The target is a C-type lectin domain-containing protein from Ostreidae, the oyster family.

Target sequence: MNGEKNYFGLFFVILAILQTASGHNCYHGWAPYKSHCYYLSTTEVTLKEALEACYNMRADLLEVKDRMEERWLELQFKIRGYVHGVWLGYSDLLQENQFLTISNAEPLNYKHWNSGEPSNTNGREHCVGYSMGTKNWNDCYCTGKLNYVCKK
Starting binder sequence: MLLVTVDGRRPEVEVLDRRRRSRYTLSRRALEEIIAANPNYRVDPDDGIAIVRVDLGGRDHTLVIFFDDPR

Every structure described here is a computer model, and every judgement about binding was inferred from such models; nothing was measured.

Versus the starting design, which served as the first incumbent, the mutant Asn40Asp/Thr62Val/Phe66Leu was predicted to bind worse. Binder residue 40 sits in a loop, where asparagine had packed against the target's Gln95; aspartate made only slight contact with Leu94. On strand 5, Thr62 had hydrogen-bonded through its side chain to the backbone of the target's Ile102 and Ser103, and valine kept only packing, on Leu94, Asn104 and Ala105. Phe66, further along that strand, had covered Lys48, Leu51 and Glu52; leucine lost Leu51. A smaller side chain at 66 may have cost contact, but three replacements came together, so none can be blamed alone. The starting design stayed the incumbent.

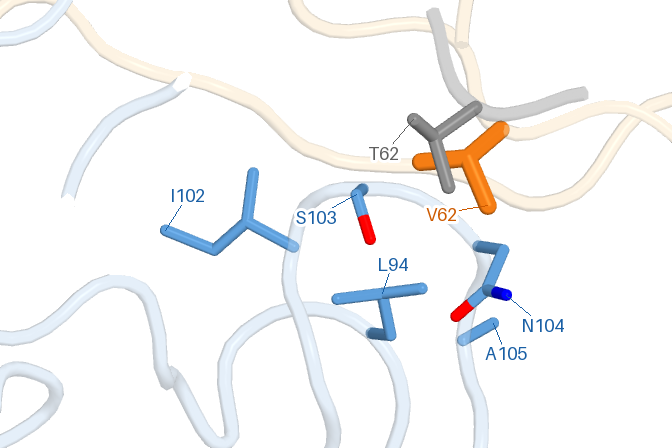
Close-up of Thr62Val, with the old side chain in gray, the new one in orange and the target's Leu94, Ile102, Ser103, Asn104 and Ala105 in blue. Throughout, dashed lines are the polar contacts of just the one model drawn; the discussion ignores those that don't recur across predictions.

Introducing Pro45Leu into the binder was predicted to lower its affinity for the target. This loop proline had made only a light contact with the target's Arg124, and leucine made no lasting one. Nearby, the binder's Asp44 gained packing on His126, while a backbone hydrogen bond to Tyr55 passed from Leu16 to Asp17. These small shifts do not really explain the loss. The replacement was dropped.

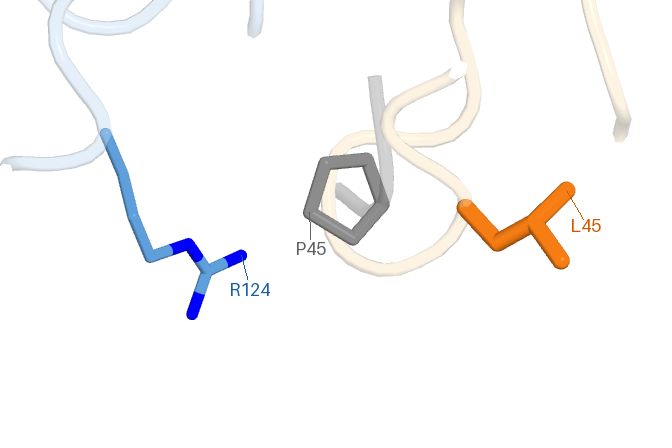
Close-up of Pro45Leu beside the target's Arg124.

With Leu16Ile/Asn40Thr/Arg42Val made, the binder was expected to bind the target worse. In the incumbent, the loop residue Arg42 formed salt bridges with the target's Asp92 and Glu96, hydrogen-bonded to the backbone of Asp92 and packed on Leu93. Valine held none of this. Isoleucine at 16, on strand 2, lost the backbone hydrogen bond to Tyr55, and threonine at 40 touched its surroundings only lightly. The likeliest reason is that uncharged valine cannot pair with the two acids, though the other replacements may have contributed. The incumbent was unchanged.

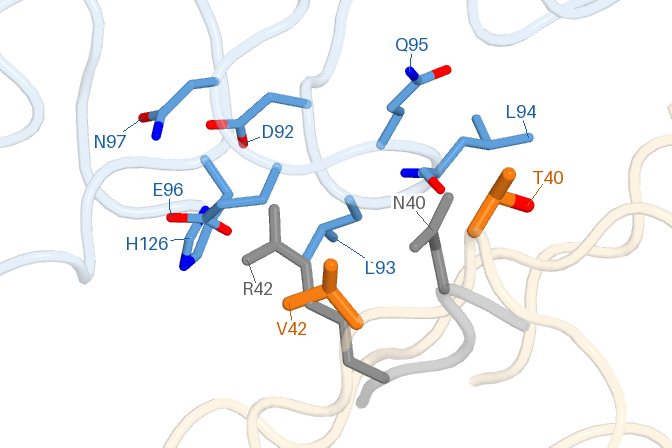
Close-up of Arg42Val and Asn40Thr near the target's Asp92, Leu93, Leu94, Gln95, Glu96, Asn97 and His126.

The next mutant scored was Arg18Val, and the computed verdict was a gain. Residue 18 lies in a binder loop, and both side chains packed on the target's Tyr55. Around it, the binder's Leu3 moved from Tyr55 to Leu51, Thr5 came to rest on Lys48, and Arg21 gained a hydrogen bond to the backbone of Arg58, while Leu16 gave up its backbone bond to Tyr55. Valine, being nonpolar, probably suits the tyrosine's aromatic ring without placing a charge against it. Arg18Val was carried forward as the new incumbent.

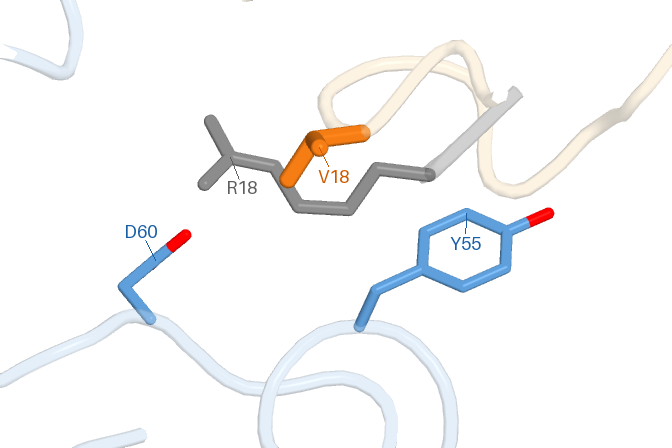
Close-up of Arg18Val near the target's Tyr55 and Asp60, with the old binder laid onto the new pose.

Leu16Phe/Thr62Val/Phe66Leu against the incumbent, on predicted binding: advantage to the incumbent. The larger phenylalanine at 16 touched the target's Tyr55 less than leucine had. Valine at 62 lost the side-chain hydrogen bonds to Ile102 and Ser103 and packed only on Asn104. Leucine at 66 let go of Leu47 and Leu51, keeping Lys48 and adding Glu52. Binder residues Leu3 and Thr5 also lost their places on Leu51 and Lys48. Reduced nonpolar contact around Leu51 may be part of the reason, but the trio cannot be separated. None was kept.

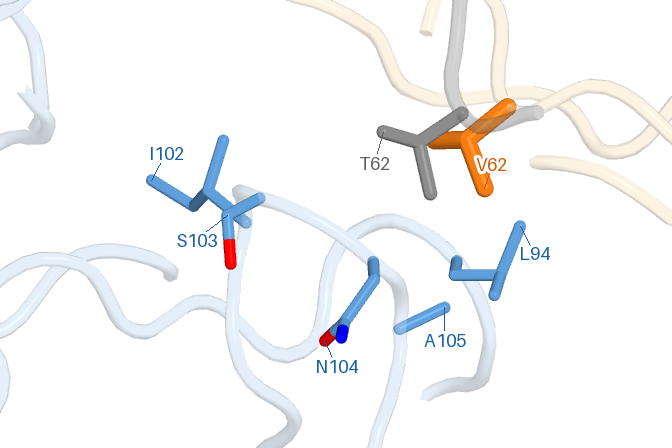
Close-up of Thr62Val near the target's Leu94, Ile102, Ser103, Asn104 and Ala105.

Versus the incumbent, Arg21Gly/Asn38Val/Ile49Val was predicted to bind far worse. Arg21, on strand 3, had hydrogen-bonded to the backbone of the target's Arg58 and Ala59; glycine, with no side chain to offer, only grazed Tyr55 and Arg58. Residue 38 touched nothing before or after, and valine at 49 kept isoleucine's packing on Leu93 and Cys142. The lost arginine contacts are the visible change, yet they may not account for so large a drop. The incumbent stood.

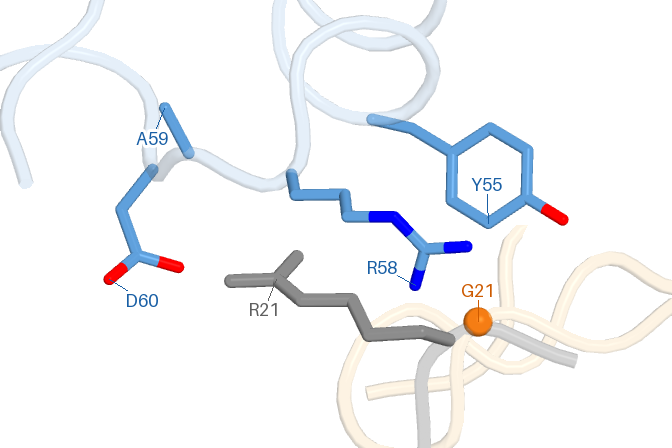
Close-up of Arg21Gly near the target's Tyr55, Arg58, Ala59 and Asp60.

Introducing Met1Leu/Ile51Thr/Val64Met into the binder was predicted to lower its affinity for the target by a large margin. In the incumbent, Ile51 on strand 4 packed on the target's Leu93, Leu94 and Ile102, while Met1 covered Leu51, Ile102 and Ser103. The model could not place this mutant reliably, so its new contacts cannot be read. Polar threonine is probably a poor match for the nonpolar trio around residue 51, although the other two replacements remain possible causes. All three were discarded.

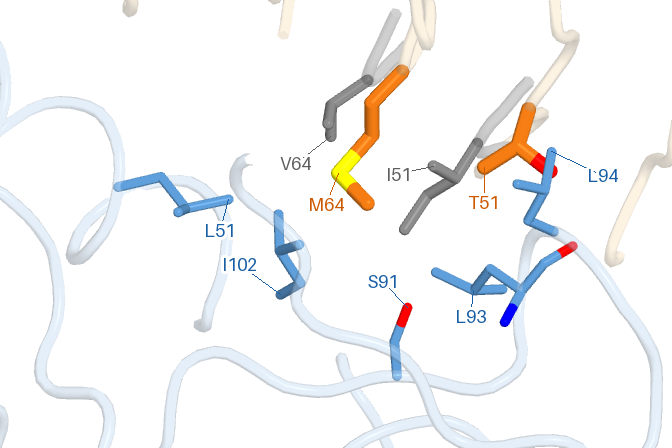
Close-up of Ile51Thr and Val64Met near the target's Leu51, Ser91, Leu93, Leu94 and Ile102.

With Asn38Val/Arg53Lys/Asp68Gln made, the binder was expected to bind the target better. The contacts do not say why. Residue 38 still reached nothing, residue 68 still only brushed the target's Lys48, and lysine at 53, on strand 4, gave up arginine's hydrogen bond to the backbone of Ala105. All three replacements joined Arg18Val in the incumbent, with the credit undivided.

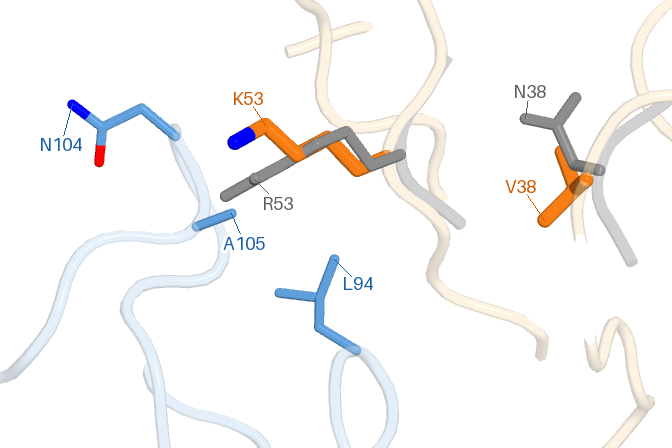
Close-up of Arg53Lys and Asn38Val near the target's Leu94, Asn104 and Ala105.

Scored next was Thr5Gln/Thr62Val/Phe66Leu, and the computed verdict was a large loss. Glutamine at 5, on strand 1, left the target's Lys48 and only skimmed Glu52. Valine at 62 exchanged its hydrogen bonds for packing on Asn104 and Ala105, and leucine at 66 again lost Leu51. The binder's Met1 and Leu3 slid from Leu51 to Tyr55 too. Weaker nonpolar cover over Leu51 is a plausible reason, shared among the replacements. The incumbent held.

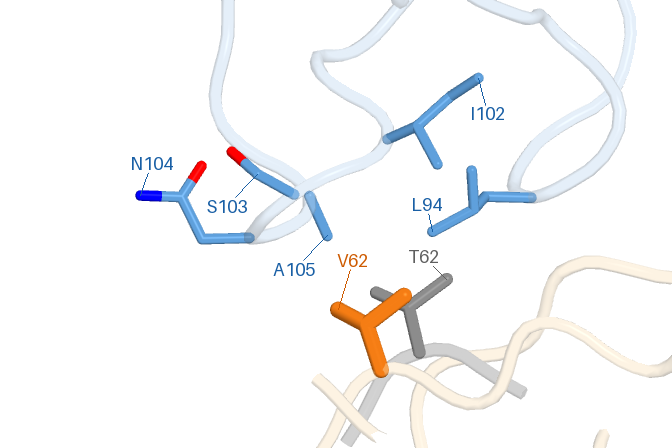
Close-up of Thr62Val near the target's Leu94, Ile102, Ser103, Asn104 and Ala105.

Leu3Val/Leu16Pro/Phe66Leu against the incumbent, on predicted binding: a large advantage to the incumbent. The shorter valine at 3 packed on the target's Tyr55 instead of Leu51, and leucine at 66 lost Leu51 as well. Proline at 16 still packed on Tyr55. Met1 also left Leu51, and Thr5 left Lys48. Smaller side chains at 3 and 66 may have uncovered Leu51, but proline's part is unknown. Nothing was carried forward.

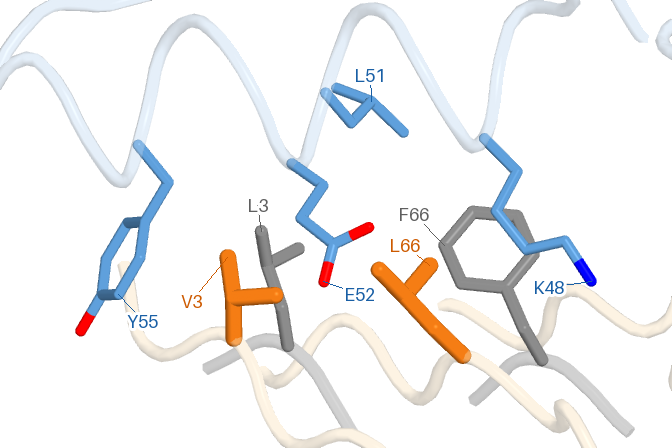
Close-up of Phe66Leu and Leu3Val near the target's Lys48, Leu51, Glu52 and Tyr55.

Versus the incumbent, Arg23Met/Ile49Ala/Ile51Tyr was predicted to bind far worse. Ile49 and Ile51 had together packed on the target's Leu93, with Ile51 also on Leu94 and Ile102; Arg23 had only brushed Tyr55 and Asn56. No dependable placement emerged for the mutant. Tyrosine may be too bulky and alanine too small for their spots, but this cannot be checked from contacts. The incumbent remained.

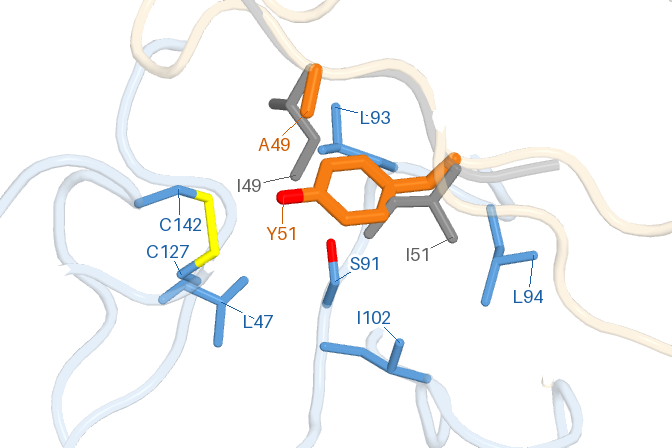
Close-up of Ile51Tyr and Ile49Ala near the target's Leu47, Ser91, Leu93, Leu94, Ile102, Cys127 and Cys142, with the mutant laid onto the earlier design's pose.

Introducing Leu3Ala/Arg21Phe/Phe66Tyr into the binder was predicted to lower its affinity for the target greatly. Leu3 and Phe66 had both packed on the target's Leu51, and Arg21 had paired with Asp60 in a salt bridge. Again the model gave no pose worth trusting. Alanine's small size, phenylalanine's lack of charge and tyrosine's added polarity are all candidate reasons, and this mutant cannot choose among them. It was set aside.

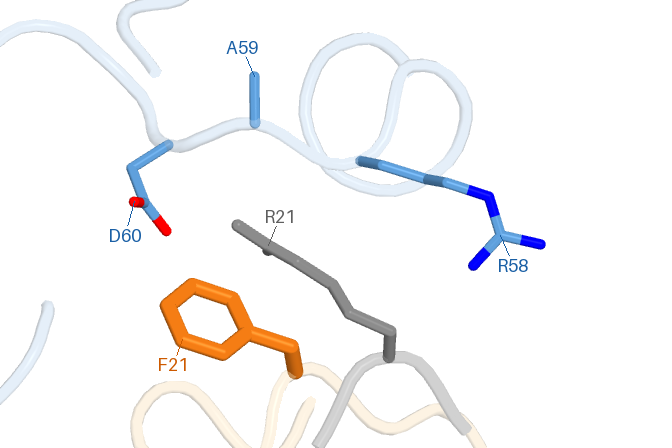
Close-up of Arg21Phe near the target's Arg58, Ala59 and Asp60, with the mutant laid onto the earlier design's pose.

With Arg19Asp/Asp47Ala/Thr62Val made, the binder was expected to bind the target better. Aspartate at 19 came near the target's Asp60, a like charge that should not help. Alanine at 47, in a loop, lost hydrogen bonds to Cys142 and Thr143 but still packed on Cys142. Valine at 62 gave up its hydrogen bonds to Ile102 and Ser103 and packed on Leu94, Ser103, Asn104 and Ala105. Nonpolar valine may suit Leu94 and Ala105, but the gain belongs to the trio. All three entered the incumbent.

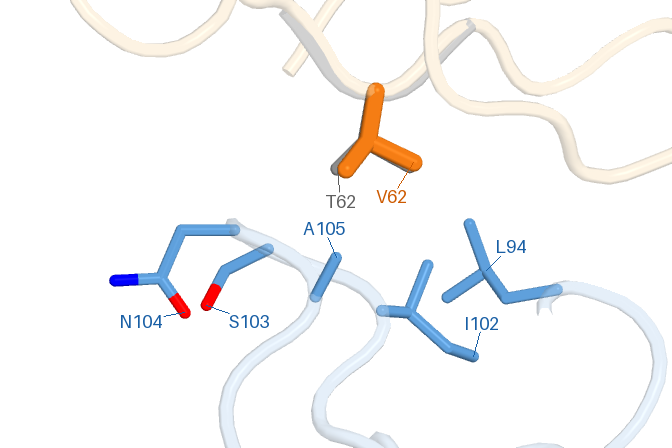
Close-up of Thr62Val near the target's Leu94, Ile102, Ser103, Asn104 and Ala105.

Arg21Gly was then scored alone, and the computed verdict was neutral. Glycine lost the salt bridge with the target's Asp60 and the hydrogen bonds to the backbone of Arg58 and Ala59, and Met1 left Leu51. The modelled arginine contacts therefore seem to add little here, perhaps because charged groups at a surface also interact well with water. The incumbent kept its arginine.

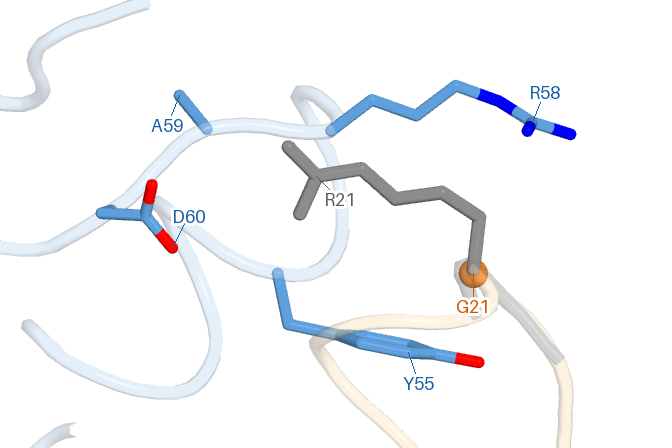
Close-up of Arg21Gly near the target's Tyr55, Arg58, Ala59 and Asp60.

Gly8Pro/Arg21Gly/Ile49Val against the incumbent, on predicted binding: about a tie. Residue 8 touched nothing either way, glycine at 21 lost the same contacts as before, and the slightly smaller valine at 49 rested more lightly on the target's Leu93. Val62 gained Ile102 and Phe66 gained Leu47, which may have offset those losses. The incumbent was retained.

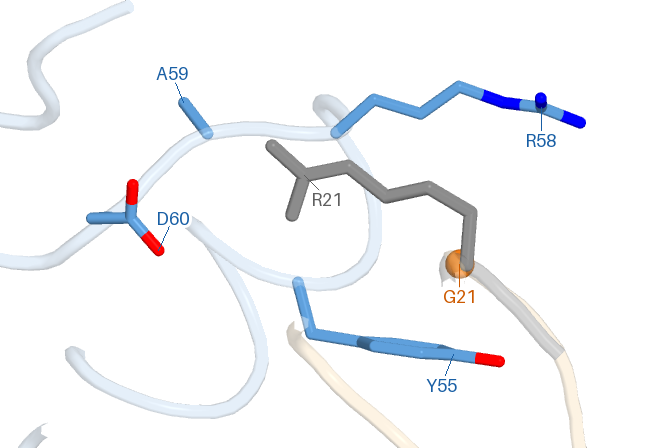
Close-up of Arg21Gly near the target's Tyr55, Arg58, Ala59 and Asp60.

Versus the incumbent, Phe66Leu alone was predicted to bind far worse. Leucine kept the target's Lys48 and gained Glu52 but lost Leu51, and the binder's Met1 and Leu3 shifted from Leu51 to Tyr55. Leucine is smaller and not aromatic, which probably leaves Leu51 poorly covered. This also makes Phe66Leu a likely contributor to the losses of the earlier mutants that paired it with Thr62Val. Phenylalanine stayed.

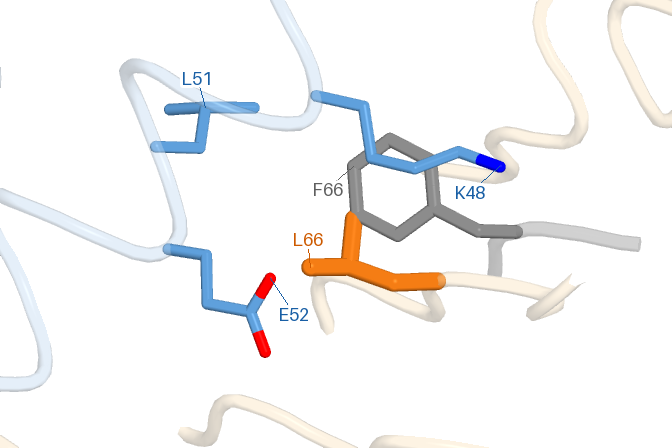
Close-up of Phe66Leu near the target's Lys48, Leu51 and Glu52.

The overall best was therefore the incumbent carrying Arg18Val, Arg19Asp, Asn38Val, Asp47Ala, Arg53Lys, Thr62Val and Asp68Gln, predicted to bind far better than the starting design.

Final binder sequence: MLLVTVDGRRPEVEVLDVDRRSRYTLSRRALEEIIAAVPNYRVDPDAGIAIVKVDLGGRDHVLVIFFQDPR

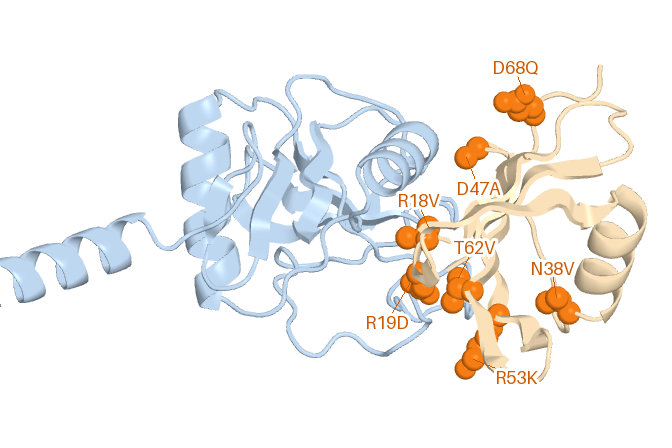
The whole final complex, with the target in pale blue, the binder in pale orange and the side chains that differ from the start as orange spheres.

What the predictions favor for this target is a nonpolar binder face with a few polar contacts at its edge. The firmest lesson is at 66: keep phenylalanine, which covers the target's Leu51 and Lys48, since leucine alone brought a large predicted loss. At 18, valine against Tyr55 is favored over arginine, also on single-replacement evidence. Pro45 is best kept, though the contacts do not show why.

Other lessons are less certain because replacements came together. Leu3 and Leu16 look worth keeping near Leu51 and Tyr55, as every substitute appeared in a losing mutant. Ile51 faces Leu93, Leu94 and Ile102, and mutants with threonine or tyrosine there lost heavily. At 49 a branched nonpolar side chain seems suitable: valine was tolerated in one mixture, though not in another. Valine at 62 can serve when Phe66 is present. Arg42, beside Asp92 and Glu96, should probably stay positively charged.

Hydrogen bonds deserve less trust than their number suggests. Arg21 could become glycine at no clear predicted cost in the later design, and the changes at 47 and 53 gave up hydrogen bonds within mutants that improved. The main things to avoid are shrinking the side chain at 66 and, more tentatively, placing polar or oversized ones at 51.